# Design review: a minibinder against profilin

An arginine on an exposed strand marks this site on a Streptomycetaceae profilin: its backbone pairs with a strand of the starting binder, and two binder tyrosines lie against it. All structures and binding effects described here are computed, and none is measured.

Target sequence: MSWEPSCEGIVQSTPGVDAVFLADLSGSLYGTSDAAHWHPSPQETKEIVQTVRDPEATPRLAVQGENYALTARQDDTVIGKKDDKAIVAVATNKIVIVARVDENAAPQALRKLQTYAAENAS

Starting binder, 77 residues: SLSDVRVKVGEYWMAILEPKLIKDGEGKPIARIKVLLEDEKTGETRILYIYTPPSVAEKPLREIAEIAAENKLPYIQ

Folding the sequences together gives this model.
């Protein structure tokens, strides 16, 4: 089964979301809505997972070499900012979901990602 | 919980637990501020971390709590 339709579906259904990728907690990419512009390296993904799941880890939110400054975390959710864009990441026990969003759309995007994560936590 | 360090924000009691100076992955100094949120009606608690310029960690606790309230993540619950 391809994970690309899930990523694309979130982008299409959520105003202000530019791109979404899904990965496992080891950093292996399951899929992305934008292979050209939202394609993390395995190391970048591992660092995002560590940042989301471990408040004691050195925070690092980067995709394709572009860094987002961490601003908040709660449970297994983080938001970071870069210029007028935000990165929103949500982890479960199995996967991490990571979106690039317009800064003004971050709360709505977060809710969509949290809903998807909750549906896939079992 | 200590009432002299708590601030009420909307439906929550908010307490600043542990301001800490750290560095991010690029070596930039930042403050991680650990915040306890307690739902006033249910007593349910949650932890929020906010990340701010280091100067915010030097502010009075009420000011830190107000900044935290402006930056809290939305809940789906």
């Amino acid at each position: 089964m391809s994970w690309e339709p899930s990523c694309e579906g979130i982008v299409q259904s959520t105003p202000g979301v530019d791109a979404v990728f899904l990965a496992d907690l080891s950093g292996s990419l399951y899929g992305t809505s934008d292979a050209a512009h939202w394609h993390p390296s395995p190391q970048e993904t591992k660092e995002i997972v560590q940042t989301v799941r471990d408040p004691e880890a050195t925070p690092r939110l980067a995709v394709q070499g572009e860094n987002y400054a961490l601003t908040a975390r709660q449970d297994d959710t983080v938001i970071g900012k870069k210029d007028d864009k935000a990165i929103v990441a949500v982890a479960t026990n199995k996967i991490v979901i990571v979106a690039r969003v317009d800064e003004n759309a971050a709360p709505q995007a977060l809710r969509k990602l949290q809903t998807y994560a909750a549906e896939n936590a079992s | 919980s200590l009432s002299d360090v708590r601030v009420k924000v909307g439906e929550y009691w908010m307490a600043i637990l542990e301001p800490k100076l750290i560095k991010d992955g690029e070596g930039k100094p930042i403050a991680r501020i650990k915040v306890l949120l307690e739902d006033e009606k249910t007593g349910e608690t949650r932890i929020l971390y906010i990340y701010t310029p280091p100067s915010v960690a030097e502010k009075p606790l009420r000011e830190i709590a107000e900044i935290a309230a402006e930056n809290k993540l939305p809940y789906i619950q």

That arginine is target Arg73. Binder Tyr49 and Tyr51 form backbone hydrogen bonds with it and with target Thr71, respectively. Along a neighboring target loop, binder Lys20 and Arg32 form salt bridges to Glu56, and binder Gly25 hydrogen-bonds to Pro59 and Arg60. Every mutation is in the binder, and each variant is built on and compared with the template, the best design so far.

## The terminal helix and the paired strand

Predicted binding verdict, phenylalanine in place of both Met14 and Ile76: improved. Ile76 has no lasting contact, whereas Phe76 reaches from the terminal helix to target Ala72, Arg73, Gln74, Thr77, Ile79 and Leu110. Position 14 has no steady partner before or after, so covering this partly nonpolar patch is the likelier cause, though neither mutation is tested alone. Both enter the template.

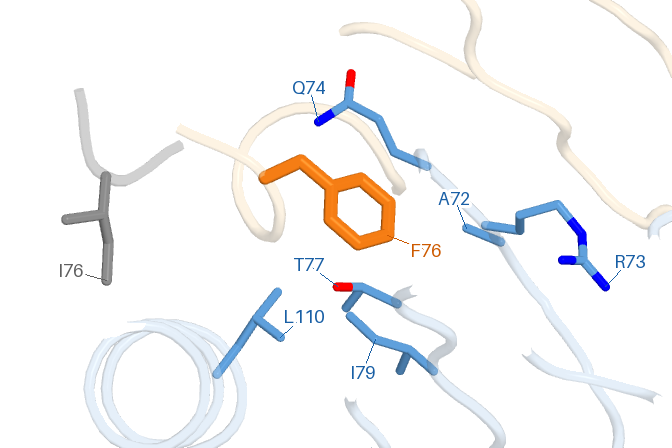
Phenylalanine (orange) in place of Ile76 (gray, old binder overlaid on the new pose), with target residues including Ala72, Ile79 and Leu110 in blue. In every panel, a dashed line is a polar contact in that particular model; the text goes by what most predictions agree on, which may be fewer bonds.

The predicted affinity of the variant with threonine in place of Lys72, set against the template, comes out ahead. Lysine rests on target Thr71 and Ala72, while threonine only grazes Ala72. Binder Arg46 and Leu48 gain contacts with target Gln74, suggesting that the shorter side chain lets their strand settle closer. Thr72 is kept.

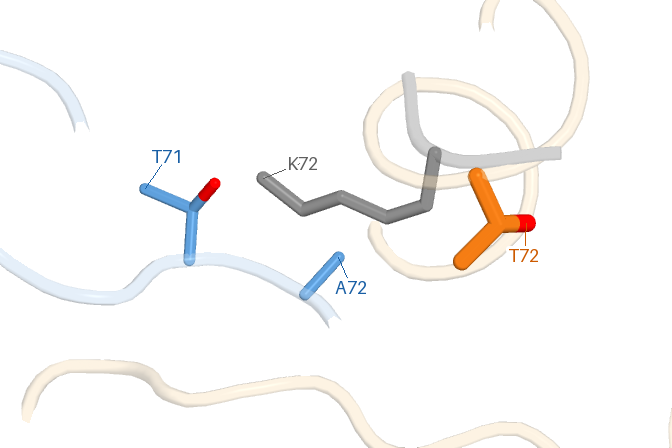
Threonine in place of Lys72, beside target Thr71 and Ala72.

Serine in place of Arg32, histidine in place of Arg46 and phenylalanine in place of Tyr51 — predicted call: worse. Ser32 gives up the salt bridge to target Glu56 and a hydrogen bond to the Pro55 backbone. His46 loses the bond to target Gln74, and Phe51 keeps its packing but lacks the hydroxyl for target Arg73. Any of these polar losses could contribute.

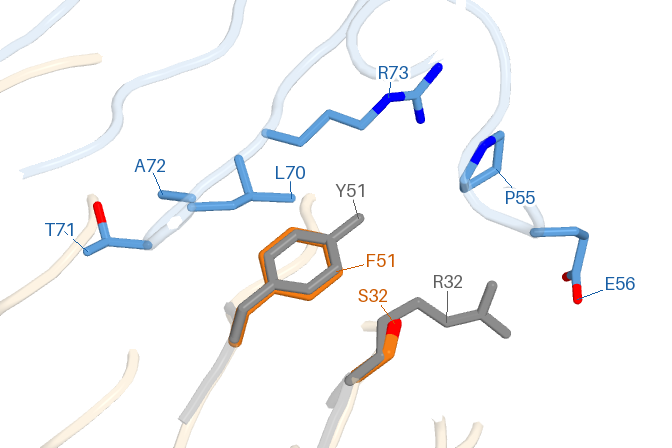
Phenylalanine in place of Tyr51 and serine in place of Arg32, with target Pro55, Glu56 and Arg73.

With serine in place of Glu26, glutamine in place of Tyr49 and glutamate in place of Tyr75, affinity is estimated to be far lower than the template's. Gln49 preserves the strand pairing but leaves target Pro55, and Ser26 leaves target Asn67. Glu75 abandons target Ile79, Ala106 and Pro107, a nonpolar surface presumably ill suited to a charge, along with a hydrogen bond to Lys81.

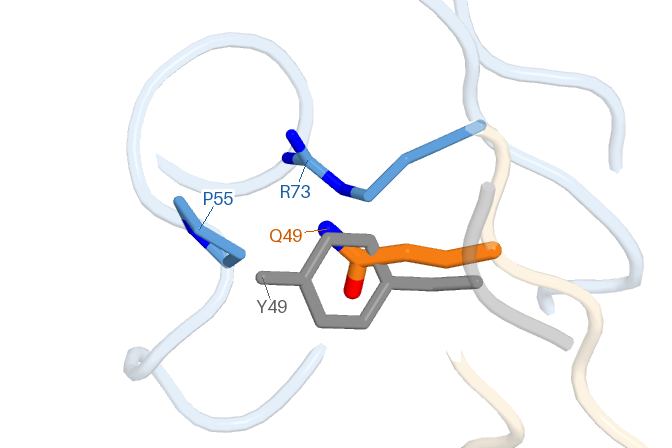
Glutamine in place of Tyr49, with target Pro55 and Arg73.

The variant with isoleucine in place of Glu26, leucine in place of Arg46 and aspartate in place of Phe76 is worth a look, because it greatly impairs predicted binding. Ile26 adds contact with target Arg60, and Leu46 trades a hydrogen bond to target Gln74 for packing. Asp76 retains none of the ring's contacts, plausibly the largest cost.

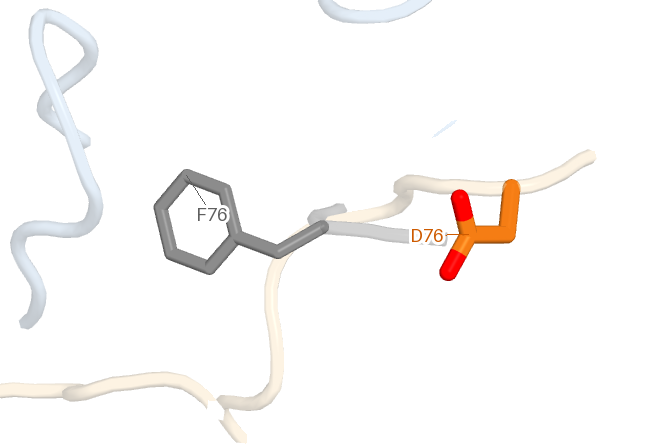
Aspartate in place of Phe76, with the old binder overlaid on the new pose and no target residue near enough to draw.

Predicted binding verdict, alanine in place of Arg46, phenylalanine in place of Ile47 and valine in place of Leu48: improved. Ala46 loses the hydrogen bond to target Gln74, while Phe47 skims that residue and Val48 rests on it, much as their predecessors do. The contacts do not explain the gain. All three join the template.

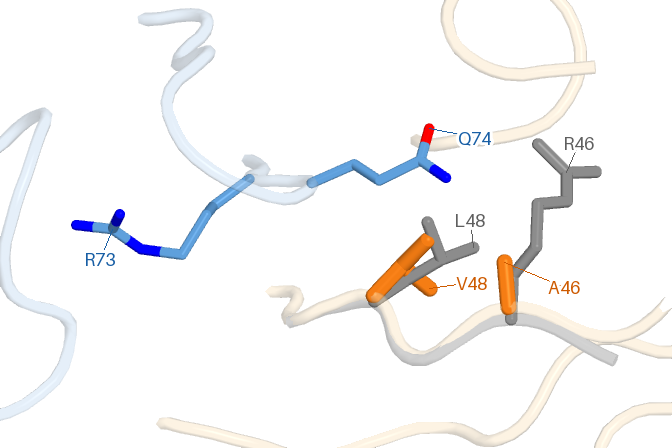
Valine in place of Leu48 and alanine in place of Arg46, near target Arg73 and Gln74.

## The glycine loop and the helix tip

The modelled affinity with threonine in place of Gly25, phenylalanine in place of Tyr75 and tyrosine in place of Phe76 comes out behind the template's. Thr25 loses glycine's hydrogen bonds to the target loop. Phe75 takes over the patch around target Ala72 and Leu110, leaving Tyr76 without a steady partner, which suggests a shifted helix.

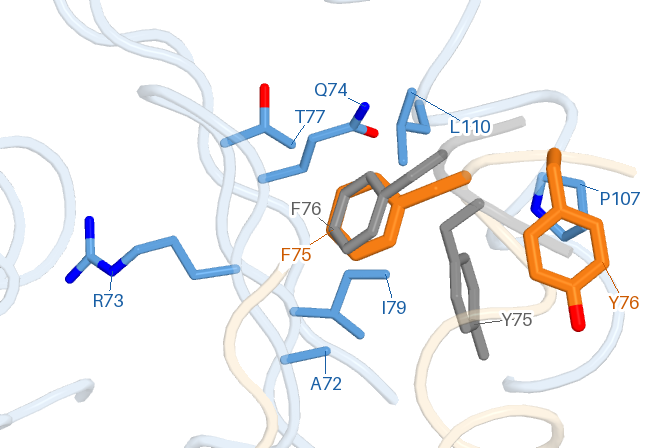
Phenylalanine in place of Tyr75 and tyrosine in place of Phe76, with target Ala72, Ile79 and Leu110.

Glutamate in place of Gly25 — predicted call: worse. The new side chain touches target Arg60 and hydrogen-bonds to Asn67, but the backbone bonds to target Pro59 and Arg60 disappear, as does binder Glu26's packing. Glycine probably permits a backbone shape or close approach that larger residues cannot.

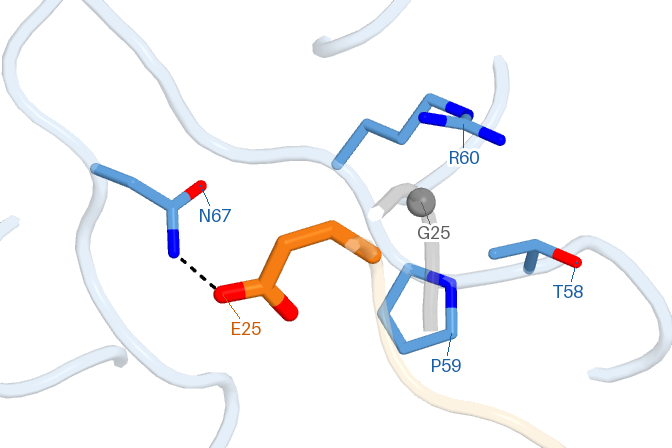
Glutamate in place of Gly25, with target Pro59, Arg60 and Asn67.

With glutamine in place of both Asp24 and Phe76, affinity is estimated to be far below the template's. Gln24 gains packing against target Pro59, Ala69 and Leu70, but Gln76 disengages and binder Gly25 loses its bond to target Arg60. The added contacts apparently cannot pay for these losses.

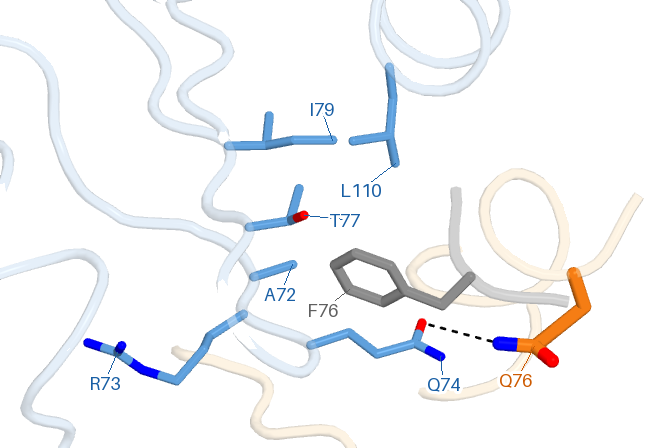
Glutamine in place of Phe76, with target Ala72, Thr77 and Leu110.

Leucine in place of Tyr75 is worth a look, because it impairs predicted binding. Leucine keeps target Ile79 and adds a backbone hydrogen bond to Arg111, but cedes target Ala106 and Pro107 to binder Pro74. Binder Phe76 also loses target Ala72, Arg73 and Thr77, so tyrosine may help seat its neighbor.

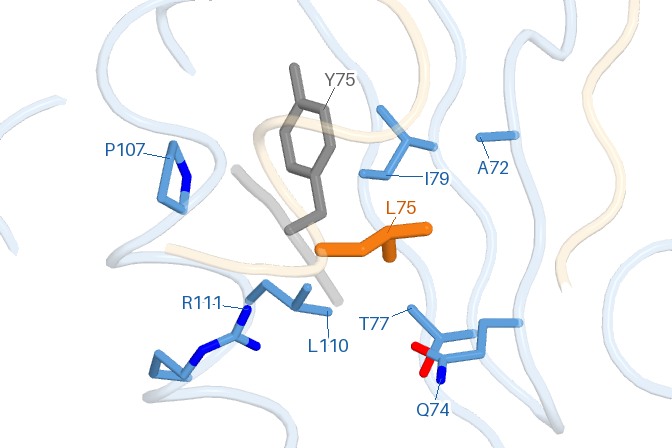
Leucine in place of Tyr75, with target Ile79, Pro107 and Arg111.

Predicted binding verdict, methionine in place of Tyr75: worsened. Methionine leaves target Ala106 and Pro107 for the patch held by binder Phe76, which loses target Ala72 and Arg73. The two side chains appear to compete for one surface, where the template's rings cover two.

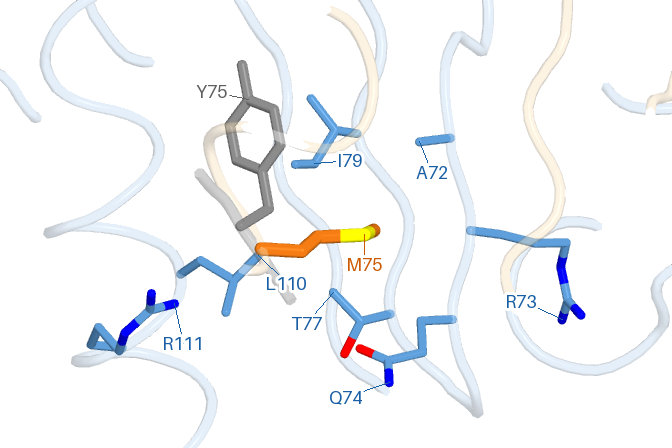
Methionine in place of Tyr75, with target Ala72, Arg73, Ile79 and Leu110.

## The Glu56 loop and the hydrophobic patch

The computed affinity with asparagine in place of Asp24 and glutamate in place of Arg32 comes out behind the template's. Position 24 stays marginal. Glu32 loses the bonds to target Pro55 and Glu56, and binder Tyr49 slips off Pro55. Putting an acid opposite another acid is the likely problem.

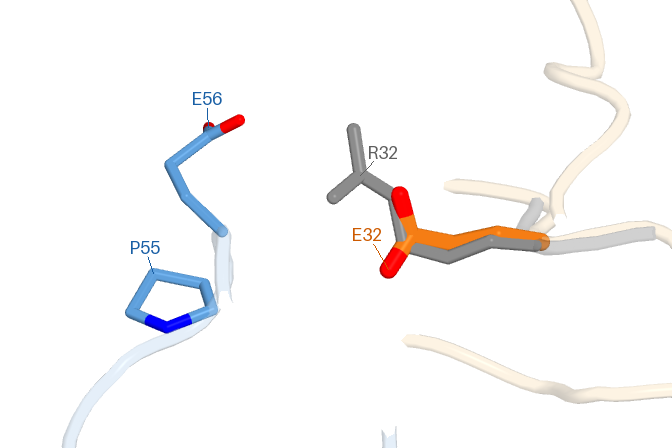
Glutamate in place of Arg32, with target Pro55 and Glu56.

Leucine in place of Lys20 and histidine in place of Asp24 — predicted call: worse. His24 gains packing on target Pro59, Ala69 and Leu70, plus a hydrogen bond to the Leu70 backbone. Leu20 forfeits the salt bridge to target Glu56, and binder Glu26 stops packing against target Asn67. The two mutations' effects cannot be separated.

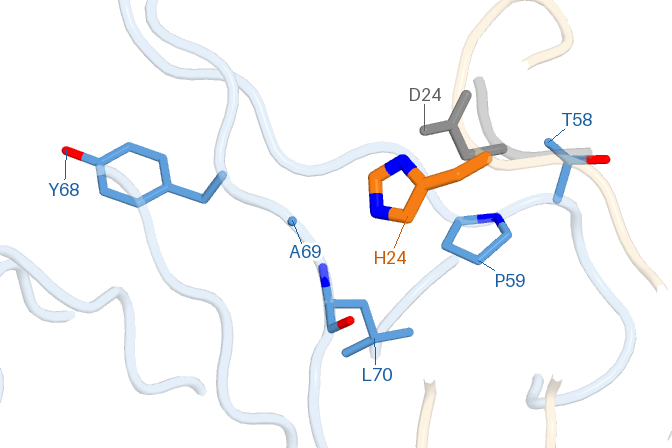
Histidine in place of Asp24, with target Pro59, Ala69 and Leu70.

With glutamine in place of Gly25 and isoleucine in place of Tyr75, affinity is estimated to be much lower than the template's. Gln25 exchanges glycine's backbone bonds for contacts with target Arg60 and Asn67. Ile75 moves from target Ala106 and Pro107 toward Arg73, Gln74 and Leu110. Disturbing both regions may explain the size of the drop.

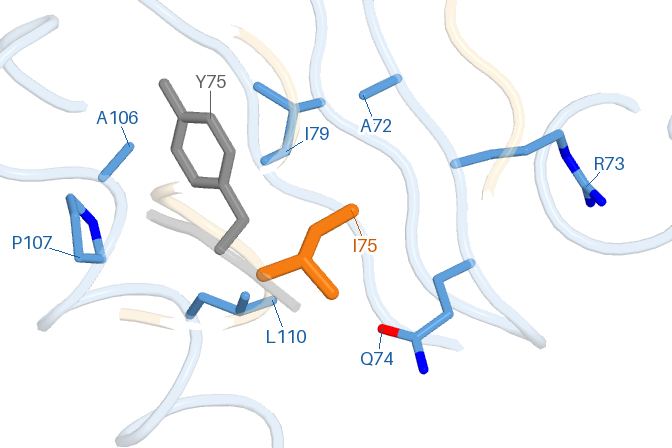
Isoleucine in place of Tyr75, with target Ile79, Ala106, Pro107 and Leu110.

The variant with serine in place of Lys20 and methionine in place of Phe47 is worth a look, because it hardly moves predicted binding. Ser20 drops the salt bridge to target Glu56, Met47 remains peripheral, and binder Tyr75 gains a hydrogen bond to target Lys81. The bridge seems dispensable here, or else compensated. The template stands.

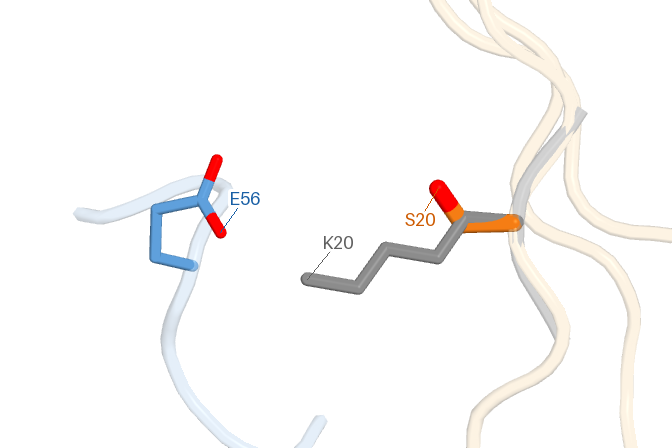
Serine in place of Lys20, with target Glu56.

Predicted binding verdict, glutamate in place of Gly25, valine in place of Arg32 and isoleucine in place of Thr72: greatly worsened. Glu25 forms a salt bridge with target Arg60 but loses the backbone bonds. Val32 no longer bonds to target Pro55 or Glu56, and Ile72 has no steady contact. New contacts from binder Lys20, Ile22 and Lys23 to the target loop apparently fail to compensate.

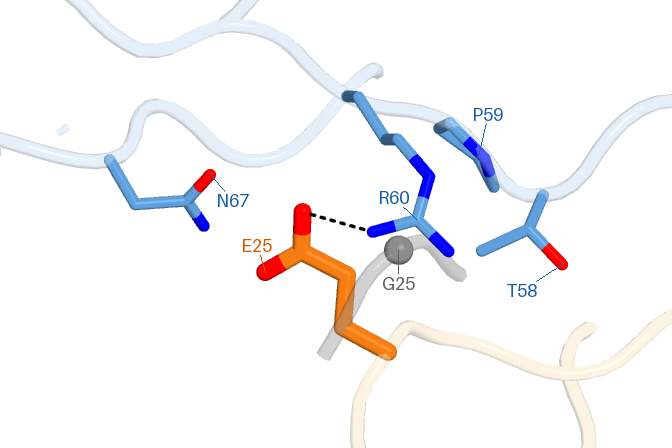
Glutamate in place of Gly25, with target Thr58, Pro59, Arg60 and Asn67.

The predicted affinity with alanine in place of Asp24, set against the template, comes out even. Either residue only brushes target Thr58 and Pro59. Binder Glu26 loses its packing against target Asn67, which suggests that this contact matters little. The template keeps Asp24.

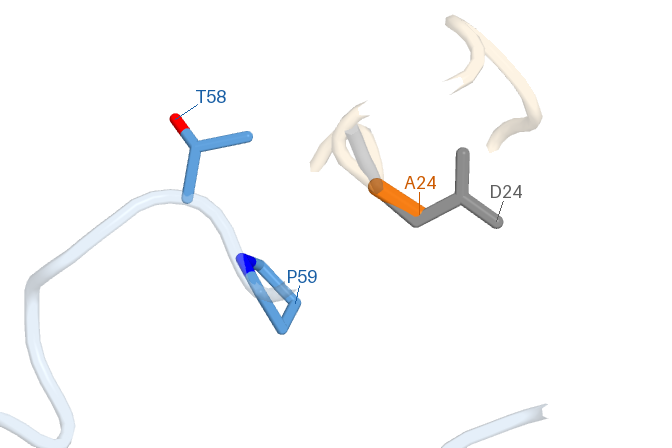
Alanine in place of Asp24, with target Thr58 and Pro59.

Glutamine in place of both Asp24 and Phe76, with leucine in place of Tyr75 — predicted call: far worse. Gln24 hydrogen-bonds to the backbone of target Tyr68 and Leu70. Leu75 shifts to cover target Gln74, Ile79 and Leu110, while Gln76 loses its hold. Added polar bonds seem a poor substitute for the two rings.

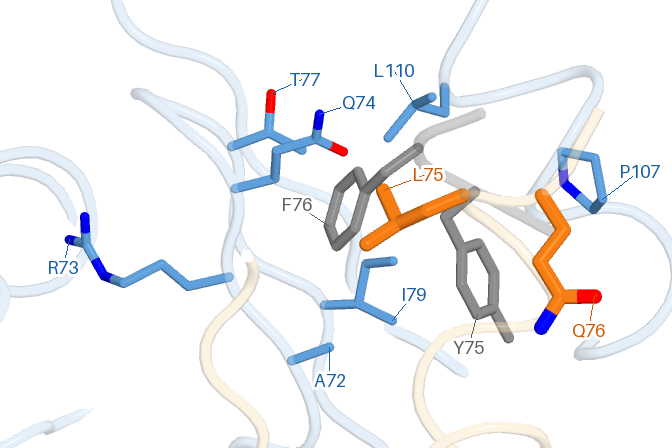
Leucine in place of Tyr75 and glutamine in place of Phe76, with target Gln74, Ile79 and Leu110.

## The whole interface

The best design carries Phe14, Ala46, Phe47, Val48, Thr72 and Phe76. It is predicted to bind far better than the start, and its interface is modelled with confidence.

Final binder: SLSDVRVKVGEYWFAILEPKLIKDGEGKPIARIKVLLEDEKTGETAFVYIYTPPSVAEKPLREIAEIAAENTLPYFQ

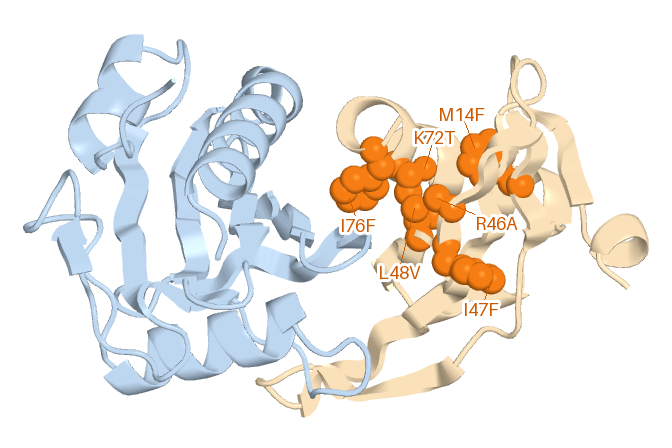
The final complex, with the target pale blue, the binder pale orange and the side chains that differ from the start as orange spheres.

The predictions favor a binder strand paired with target Thr71 and Arg73, carrying tyrosines at 49 and 51. Beside it, they favor two aromatic residues on separate surfaces: binder Tyr75 on target Ile79, Ala106 and Pro107, and binder Phe76 between target Ala72 and Leu110. Every variant replacing either ring fares worse, and those with aspartate or glutamine at 76 fare far worse, though always alongside other mutations. Threonine is preferred to lysine at binder position 72, while Ala46, Phe47 and Val48 are supported only as a set.

At the target loop, the predictions favor binder Gly25 for its backbone hydrogen bonds and binder Arg32 for its long, positive reach to target Pro55 and Glu56. Binder Lys20 and Asp24 appear to tolerate small replacements, and no variant with extra contacts at 24 comes out ahead. The changes to avoid in the binder are a bulky side chain at 25, a short or acidic one at 32, a nonaromatic one at 75 and a polar one at 76.